Student: How can an antibody grip a site where exposed hydrophobic helix surfaces lie beside a polar, positively charged loop? My target is a SWIB domain-containing protein from Rhodosorus marinus.

Target sequence: MNSVLSKVSRVASPAYSGHVRNLARGADKSGSAFYKTYELKPEMASFLGQSSMTSQAALKALYDYINANGLRSGKTITCDSKLKAISGKTEMTPPDVMKMMWQNLVR

Starting antibody Fv: VH: DVQLQESGPGLVKPSQSLSLTCSVTGYSITNNYDWNWIRQFPGNKLEWMGYISNNGKTDYNPSLKNRVSITRDTSKNQFFLKLNSVTAEDTARYYCTRSGFFPDYWGQGTLVTVSA VL: DIVMTQSQKFMSTSVGDRVSITCKASQNIFILLAWYQQKPGQSPKLLIYSANLRHTGVPDRFTGSGSGTDFTLTINNMKSEDLADYFCQQDYDNLSTFGAGTKLELK

This is the structural model for those sequences.
């Protein structure tokens, strides 16, 4: 039941928005891309309840949501209505989740 | 707290079938996650054998798919490994695990020796 | 099959050192890599998932880095309890595979 967004997250939190440098996935870069903070595109920001996150935190939050809602069976993730709205897909694979995360960062 | 425990015969003769049970407490195997069997050979090499998912779907390591089956008894919260036509090369420590994206809970493992 | 190569089978180190264990995938697995610790007589324990996310309860001296094909587990301030075998695992492909392990020993 618990997600990255805890039970007290009436938090559309008074928001923090750090300054974020956009990074393309695959810069070499590659070790450091996950430590930078990105603004989230509107749909993802609404879904995760934050306007910006590191890519690691965003990916962890997506994994936590999928697990908490029982959406994964093997390599198949069956999208609920919220994930379908973001991904445009009815099903995803684990690589698709990572791609969806990157596609929803403002870069 | 989630716990997994393997049980079954520790000695199996060549050409027979190896059968193991994983008993799960603290979480229902039908609720979520994949429920895997992973074995570790002498010399420490790890091999994923297959899983049964919370919804009953299975998938197996292609190198074993003709010999391995994984089933469950949801009323006992148990899942099972059957490996047919064993040889000495199947001697290993067998673990049951739970995984979301990666195995996060492992049983203690049970040693199975295949010997005449 | 995706081959995971840990080129160092043994590594000698001292308490307090910074130790880096490497793992190379035979193809791009993005960040879908985990690290496990296995102490003698115990089952493997998940340390790091998705290349750099620490599992619950893992000390912050353990860090993961890398993406694509080259991955590193780093132990800062090595402690005697860190003597163990370390394995990497990919779960990008339907067939999950493990590295052969790296044994960490005291000098």
């Amino acid at each position: 039941m618990n997600s990255v967004l805890s039970k007290v997250s009436r938090v559309a939190s008074p928001a923090y928005s750090g300054h974020v440098r956009n990074l393309a996935r695959g810069a070499d870069k590659s070790g450091s891309a996950f430590y930078k903070t990105y603004e989230l595109k509107p749909e993802m920001a609404s879904f995760l309840g934050q306007s910006s996150m590191t890519s690691q935190a965003a990916l962890k939050a997506l994994y936590d949501y999928i697990n908490a809602n029982g959406l994964r069976s093997g390599k198949t993730i069956t999208c609920d209505s919220k994930l379908k709205a973001i991904s445009g897909k009815t099903e995803m694979t684990p690589p698709d989740v990572m791609k969806m995360m990157w596609q929803n960062l403002v870069r | 707290d989630v716990q997994l425990q393997e049980s079954g015969p520790g000695l199996v003769k060549p050409s027979q079938s190896l059968s193991l049970t994983c008993s799960v407490t603290g979480y229902s195997i039908t609720n979520n996650y994949d429920w895997n069997w992973i074995r570790q050979f002498p010399g420490n090499k790890l091999e994923w054998m297959g899983y049964i998912s919370n919804n009953g779907k299975t998938d197996y390591n292609p190198s074993l798919k003709n010999r391995v089956s994984i089933t469950r008894d949801t009323s006992k919260n148990q899942f099972f490994l059957k490996l047919n036509s064993v040889t000495a090369e199947d001697t290993a420590r067998y673990y049951c695990t739970r995984s979301g994206f990666f195995p996060d809970y492992w049983g203690q493992g049970t040693l199975v020796t295949v010997s005449a | 099959d995706i081959v995971m190569t840990q080129s160092q089978k043994f590594m000698s180190t001292s308490v307090g050192d910074r130790v880096s264990i490497t793992c190379k995938a035979s193809q791009n697995i993005f960040i879908l890599l985990a690290w496990y610790q296995q102490k003698p007589g115990q089952s493997p324990k998940l340390l790091i998932y998705s290349a750099n996310l620490r599992h619950t309860g893992v000390p912050d001296r353990f860090t993961g880095s890398g993406s694509g094909t080259d991955f590193t587990l780093t132990i800062n301030n090595m402690k005697s309890e860190d003597l163990a075998d370390y394995f990497c695992q990919q779960d990008y492909d339907n067939l999950s595979t493990f590295g052969a392990g790296t044994k960490l020993e005291l000098k």

Tutor: It has to bury greasy surface while giving buried polar groups new partners. All structures and outcomes here are computed, and none has experimental support. Numbering is sequential along each chain, not by an antibody scheme.

Student: What does the first step, heavy-chain G100A with light-chain N52S, do?

Tutor: It is computed to be strongly unfavorable. Heavy-chain Gly100 hydrogen-bonds through its backbone to target Arg72, while light-chain Asn52 only grazes the target. A methyl group may crowd that loop, but no reliable pose emerges to check this.

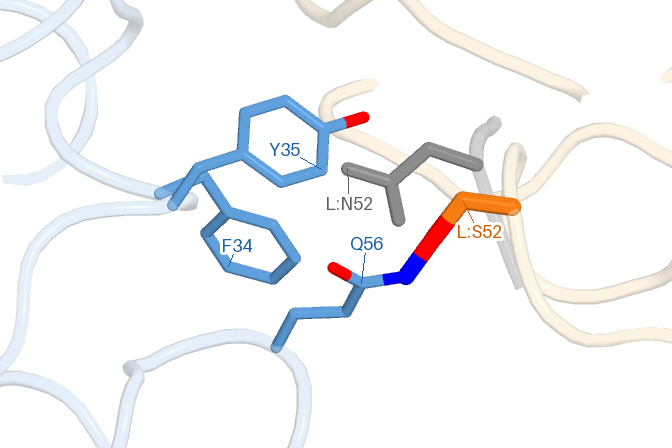
Light-chain N52S near target Phe34, Tyr35 and Gln56, with the old side chain gray, the new one orange and target residues blue. Throughout, dashed lines are the polar contacts of just the one model drawn; the description keeps to bonds found in a majority of the models.

Student: And heavy-chain N32F with K57S?

Tutor: The pair is predicted to be very harmful, leaving the placement uncertain. Heavy-chain Asn32 hydrogen-bonds to the backbone of target Asn67, which a phenyl ring cannot do. Lys57 has no lasting contact, so Asn32 is the likelier suspect.

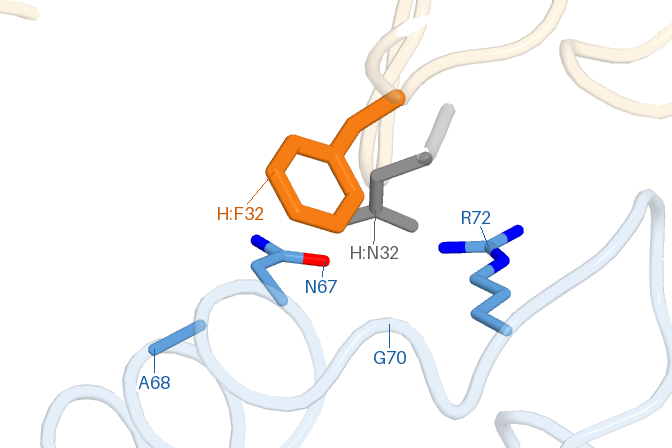
Heavy-chain N32F near target Asn67, Ala68, Gly70 and Arg72.

Student: What about heavy-chain Y33N and F101I with light-chain F30Y?

Tutor: The calculation strongly disfavors them and settles on no pose. In CDR-H3, Phe101 nestles among target Tyr63, Ile66, Asn67, Arg72, Ile77 and Pro94, a pocket isoleucine may fill poorly. But heavy-chain Tyr33 on target Asn67 and light-chain Phe30 on target Met98 change too.

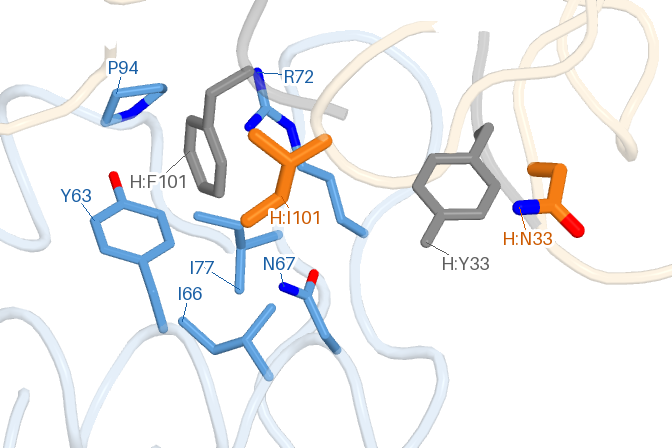
Heavy-chain F101I and Y33N with target Tyr63, Ile66, Asn67, Arg72, Ile77 and Pro94.

Student: How do heavy-chain N55H and light-chain Y92G fare?

Tutor: They are inferior by the score, again without a trustworthy pose. Heavy-chain Asn55 hydrogen-bonds to target Ser73, and light-chain Tyr92 rests on target Pro95. Glycine removes that ring, though either replacement could be responsible.

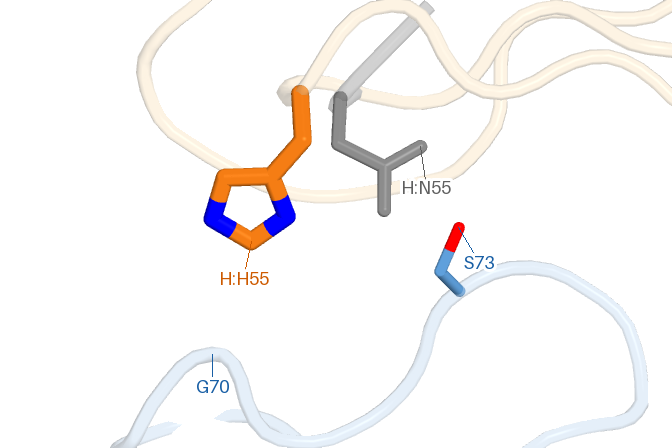
Heavy-chain N55H near target Gly70 and Ser73.

Student: Suppose we combine heavy-chain S53L and F101Y with light-chain I31F?

Tutor: That is predicted to be severely harmful. Leucine cannot keep heavy-chain Ser53's hydrogen bond to target Ser73, tyrosine brings a hydroxyl to the Phe101 pocket, and phenylalanine adds bulk by target Phe34, Leu59 and Met98. Lacking a dependable pose, these remain possible causes.

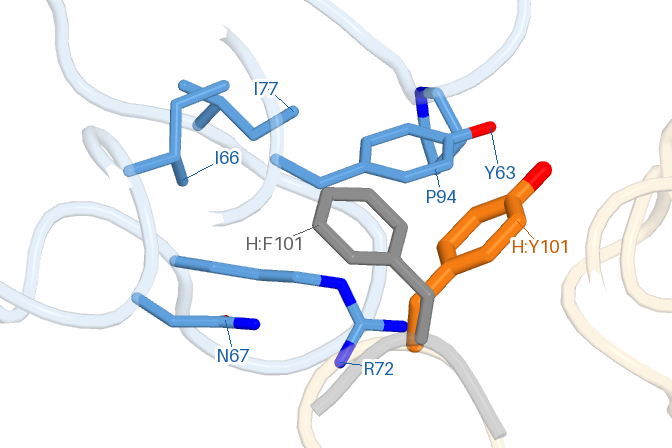
Heavy-chain F101Y, laid onto the earlier design's pose, among target Tyr63, Ile66, Asn67, Arg72, Ile77 and Pro94.

Student: And light-chain D91G alone?

Tutor: It is predicted to be harmless, with no real gain, so the start remains the best design so far. Salt bridges to target Arg72 and Lys75 disappear. The antibody shifts, however, and light-chain Tyr49 reaches target Lys60 while light-chain Asn94 bonds to the Lys75 backbone, perhaps compensating.

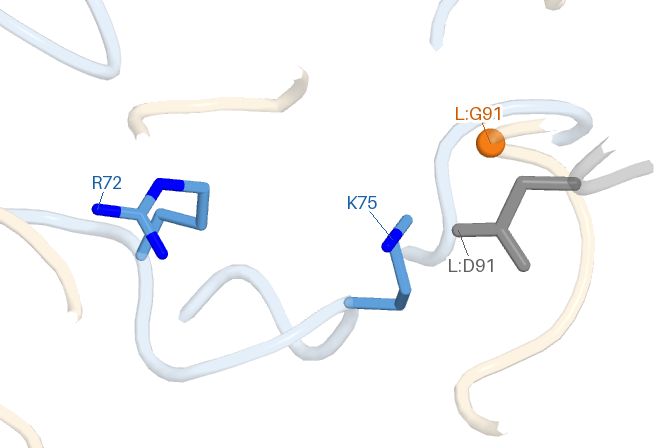
Light-chain D91G beside target Arg72 and Lys75.

Student: What comes of heavy-chain S53D with light-chain L53I and S96D?

Tutor: The calculation favors this step, and all three carry forward. Heavy-chain Asp53 keeps the bond to target Ser73, light-chain Ile53 touches target Leu59 as well as Gln56, and light-chain Asp96 gains a salt bridge to target Lys75. Acids plausibly suit this basic loop, though no replacement is isolated. As the pose moves, heavy-chain Asn55 releases Ser73, and light-chain Asp91 keeps only its Lys75 salt bridge.

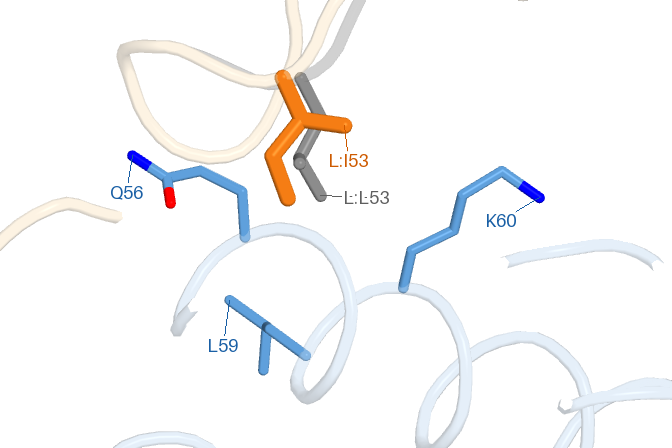
Light-chain L53I near target Gln56, Leu59 and Lys60, with the old binder laid onto the new pose.

Student: What does light-chain D91G do in this setting?

Tutor: Now it is computed to be favorable, and it is kept. Its salt bridge goes, while heavy-chain Asn32 gains hydrogen bonds to the backbone of target Ala68 and Gly70. With light-chain Asp96 serving Lys75, Asp91 may be redundant. The same replacement can fare differently as its neighbors change.

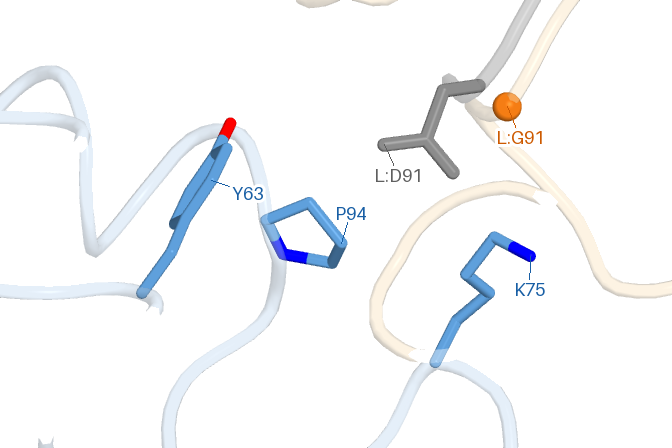
Light-chain D91G near target Tyr63, Lys75 and Pro94.

Student: Then light-chain N94D?

Tutor: It is neutral by the score and is not adopted. Asn94 hydrogen-bonds to the backbone of target Lys75, whereas aspartate merely brushes that residue in a shifted pose. A nearby charge does not guarantee a salt bridge.

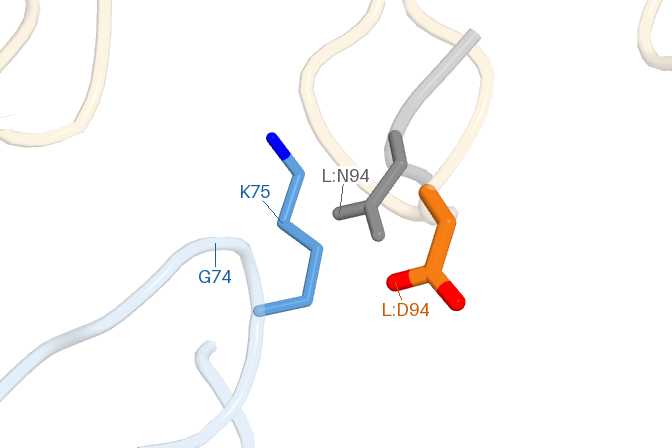
Light-chain N94D beside target Gly74 and Lys75.

Student: How about light-chain L32F?

Tutor: This replacement is disfavored by the calculation. Phenylalanine retains leucine's contacts with target Pro94 and Pro95 and adds Met98, so the contacts alone do not explain the outcome.

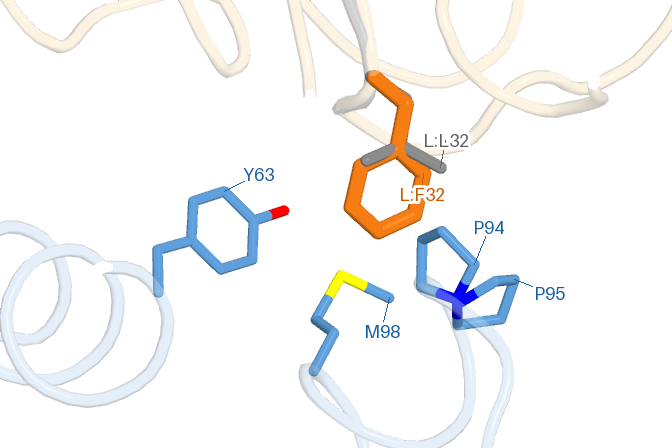
Light-chain L32F with target Tyr63, Pro94, Pro95 and Met98.

Student: And heavy-chain N32L?

Tutor: It is predicted to be harmful. Asparagine hydrogen-bonds to the backbone of target Asn67, Ala68 and Gly70, where a helix ends. Leucine, similar in size, only leans on Ala68, and the pose shifts. That suggests the amide's bonding matters here.

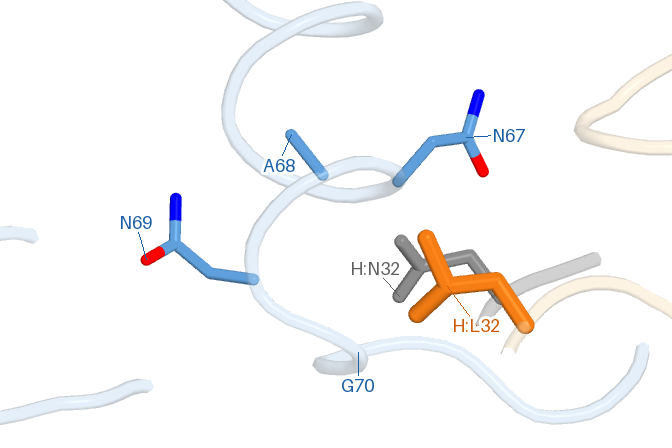
Heavy-chain N32L near target Asn67, Ala68, Asn69 and Gly70.

Student: What happens with light-chain F30L and I31M?

Tutor: They are superior by the score and join the best design so far. In CDR-L1, Leu30 keeps target Pro95 and trades Met98 for Lys99. Met31 stays on Met98, which Leu32 now reaches too. Flexible aliphatic side chains may fit this helix better, though the credit belongs to the pair.

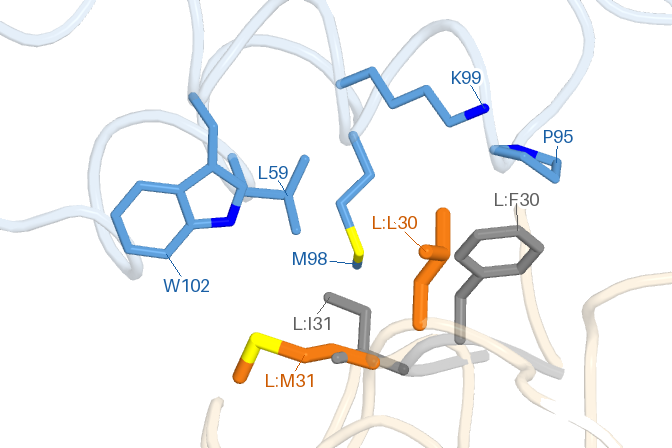
Light-chain F30L and I31M with target Leu59, Pro95, Met98, Lys99 and Trp102.

Student: And heavy-chain G100N with light-chain M31I?

Tutor: Together they are computed to be unfavorable. Light-chain residue 31 touches target Met98 either way. Heavy-chain Asn100 bonds to target Arg72 and the Tyr63 backbone, but heavy-chain Asn32 loses its bonds to target Asn67 and Gly70, and Phe101 leaves Asn67. The added side chain may displace its neighbors.

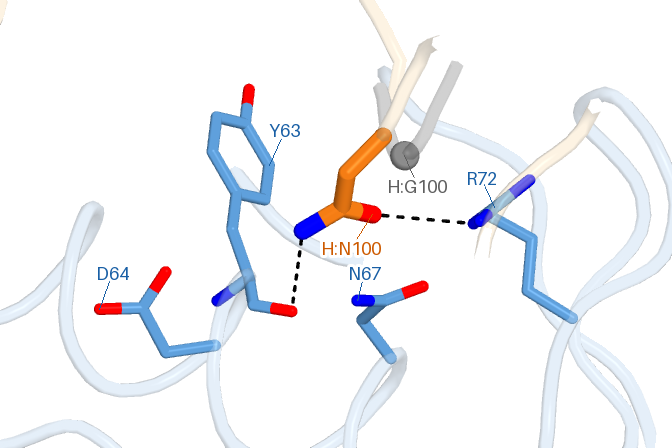
Heavy-chain G100N near target Tyr63, Asp64, Asn67 and Arg72.

Student: What of heavy-chain N32H and Y33E?

Tutor: The result is inferior by the score. Of asparagine's backbone partners, histidine bonds only to target Ala68. Glutamate gives up tyrosine's packing on target Asn67 and scarcely reaches Arg72. Either loss could matter.

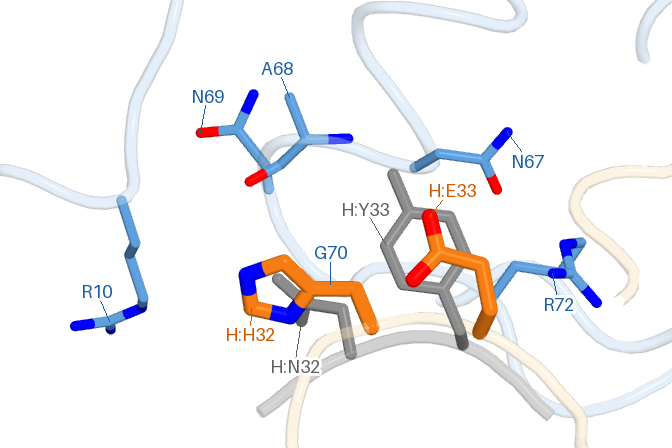
Heavy-chain N32H and Y33E near target Asn67, Ala68, Gly70 and Arg72.

Student: And heavy-chain G100E with light-chain G91E?

Tutor: The calculation heavily disfavors them. Light-chain Glu91 makes a backbone hydrogen bond to target Lys75 but no salt bridge. Heavy-chain Glu100 bonds to target Asn67 yet sits near Asp64, a likely repulsion, while heavy-chain Tyr33 loses Asn67 and Phe101 loses target Ile66.

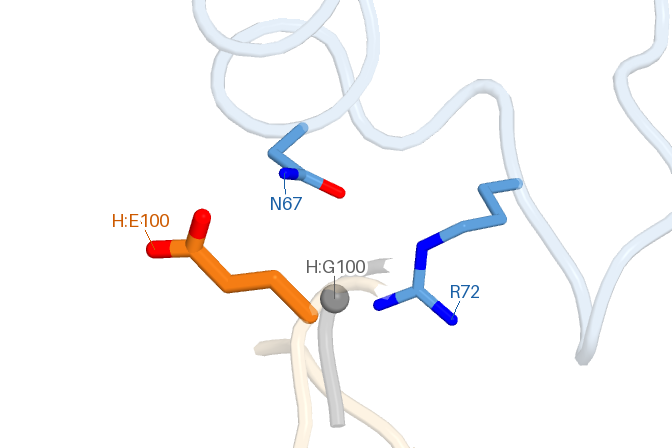
Heavy-chain G100E beside target Asn67 and Arg72.

Student: Which design comes out best overall?

Tutor: The one with heavy-chain S53D and light-chain F30L, I31M, L53I, D91G and S96D. It is far superior to the start by the score, with a confidently predicted interface.

Final design: VH: DVQLQESGPGLVKPSQSLSLTCSVTGYSITNNYDWNWIRQFPGNKLEWMGYIDNNGKTDYNPSLKNRVSITRDTSKNQFFLKLNSVTAEDTARYYCTRSGFFPDYWGQGTLVTVSA VL: DIVMTQSQKFMSTSVGDRVSITCKASQNILMLLAWYQQKPGQSPKLLIYSANIRHTGVPDRFTGSGSGTDFTLTINNMKSEDLADYFCQQGYDNLDTFGAGTKLELK

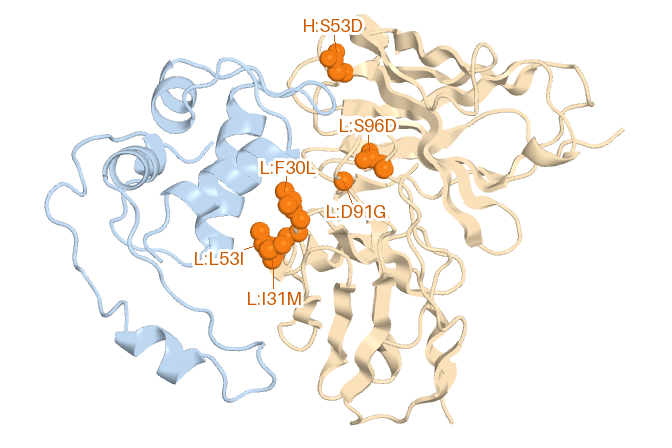
The final complex, with the target pale blue, the binder pale orange and side chains that differ from the start as orange spheres.

Student: So what does this target want?

Tutor: On the heavy chain, the predictions favor Phe101 in the pocket by target Tyr63, glycine at 100, Asn32 bonding to the helix end, and Tyr33 against target Asn67. For the basic loop, they favor designs with heavy-chain Asp34 at target Arg72, heavy-chain Asp53 at Ser73 and light-chain Asp96 at Lys75, and then glycine at light-chain 91. Aliphatic light-chain residues at 30 to 32 and 53 cover the helices.

They argue against an aromatic ring at light-chain 32 and a hydrophobic residue at heavy-chain 32. They also discourage any side chain at heavy-chain 100, especially an acid, although that position never changes alone.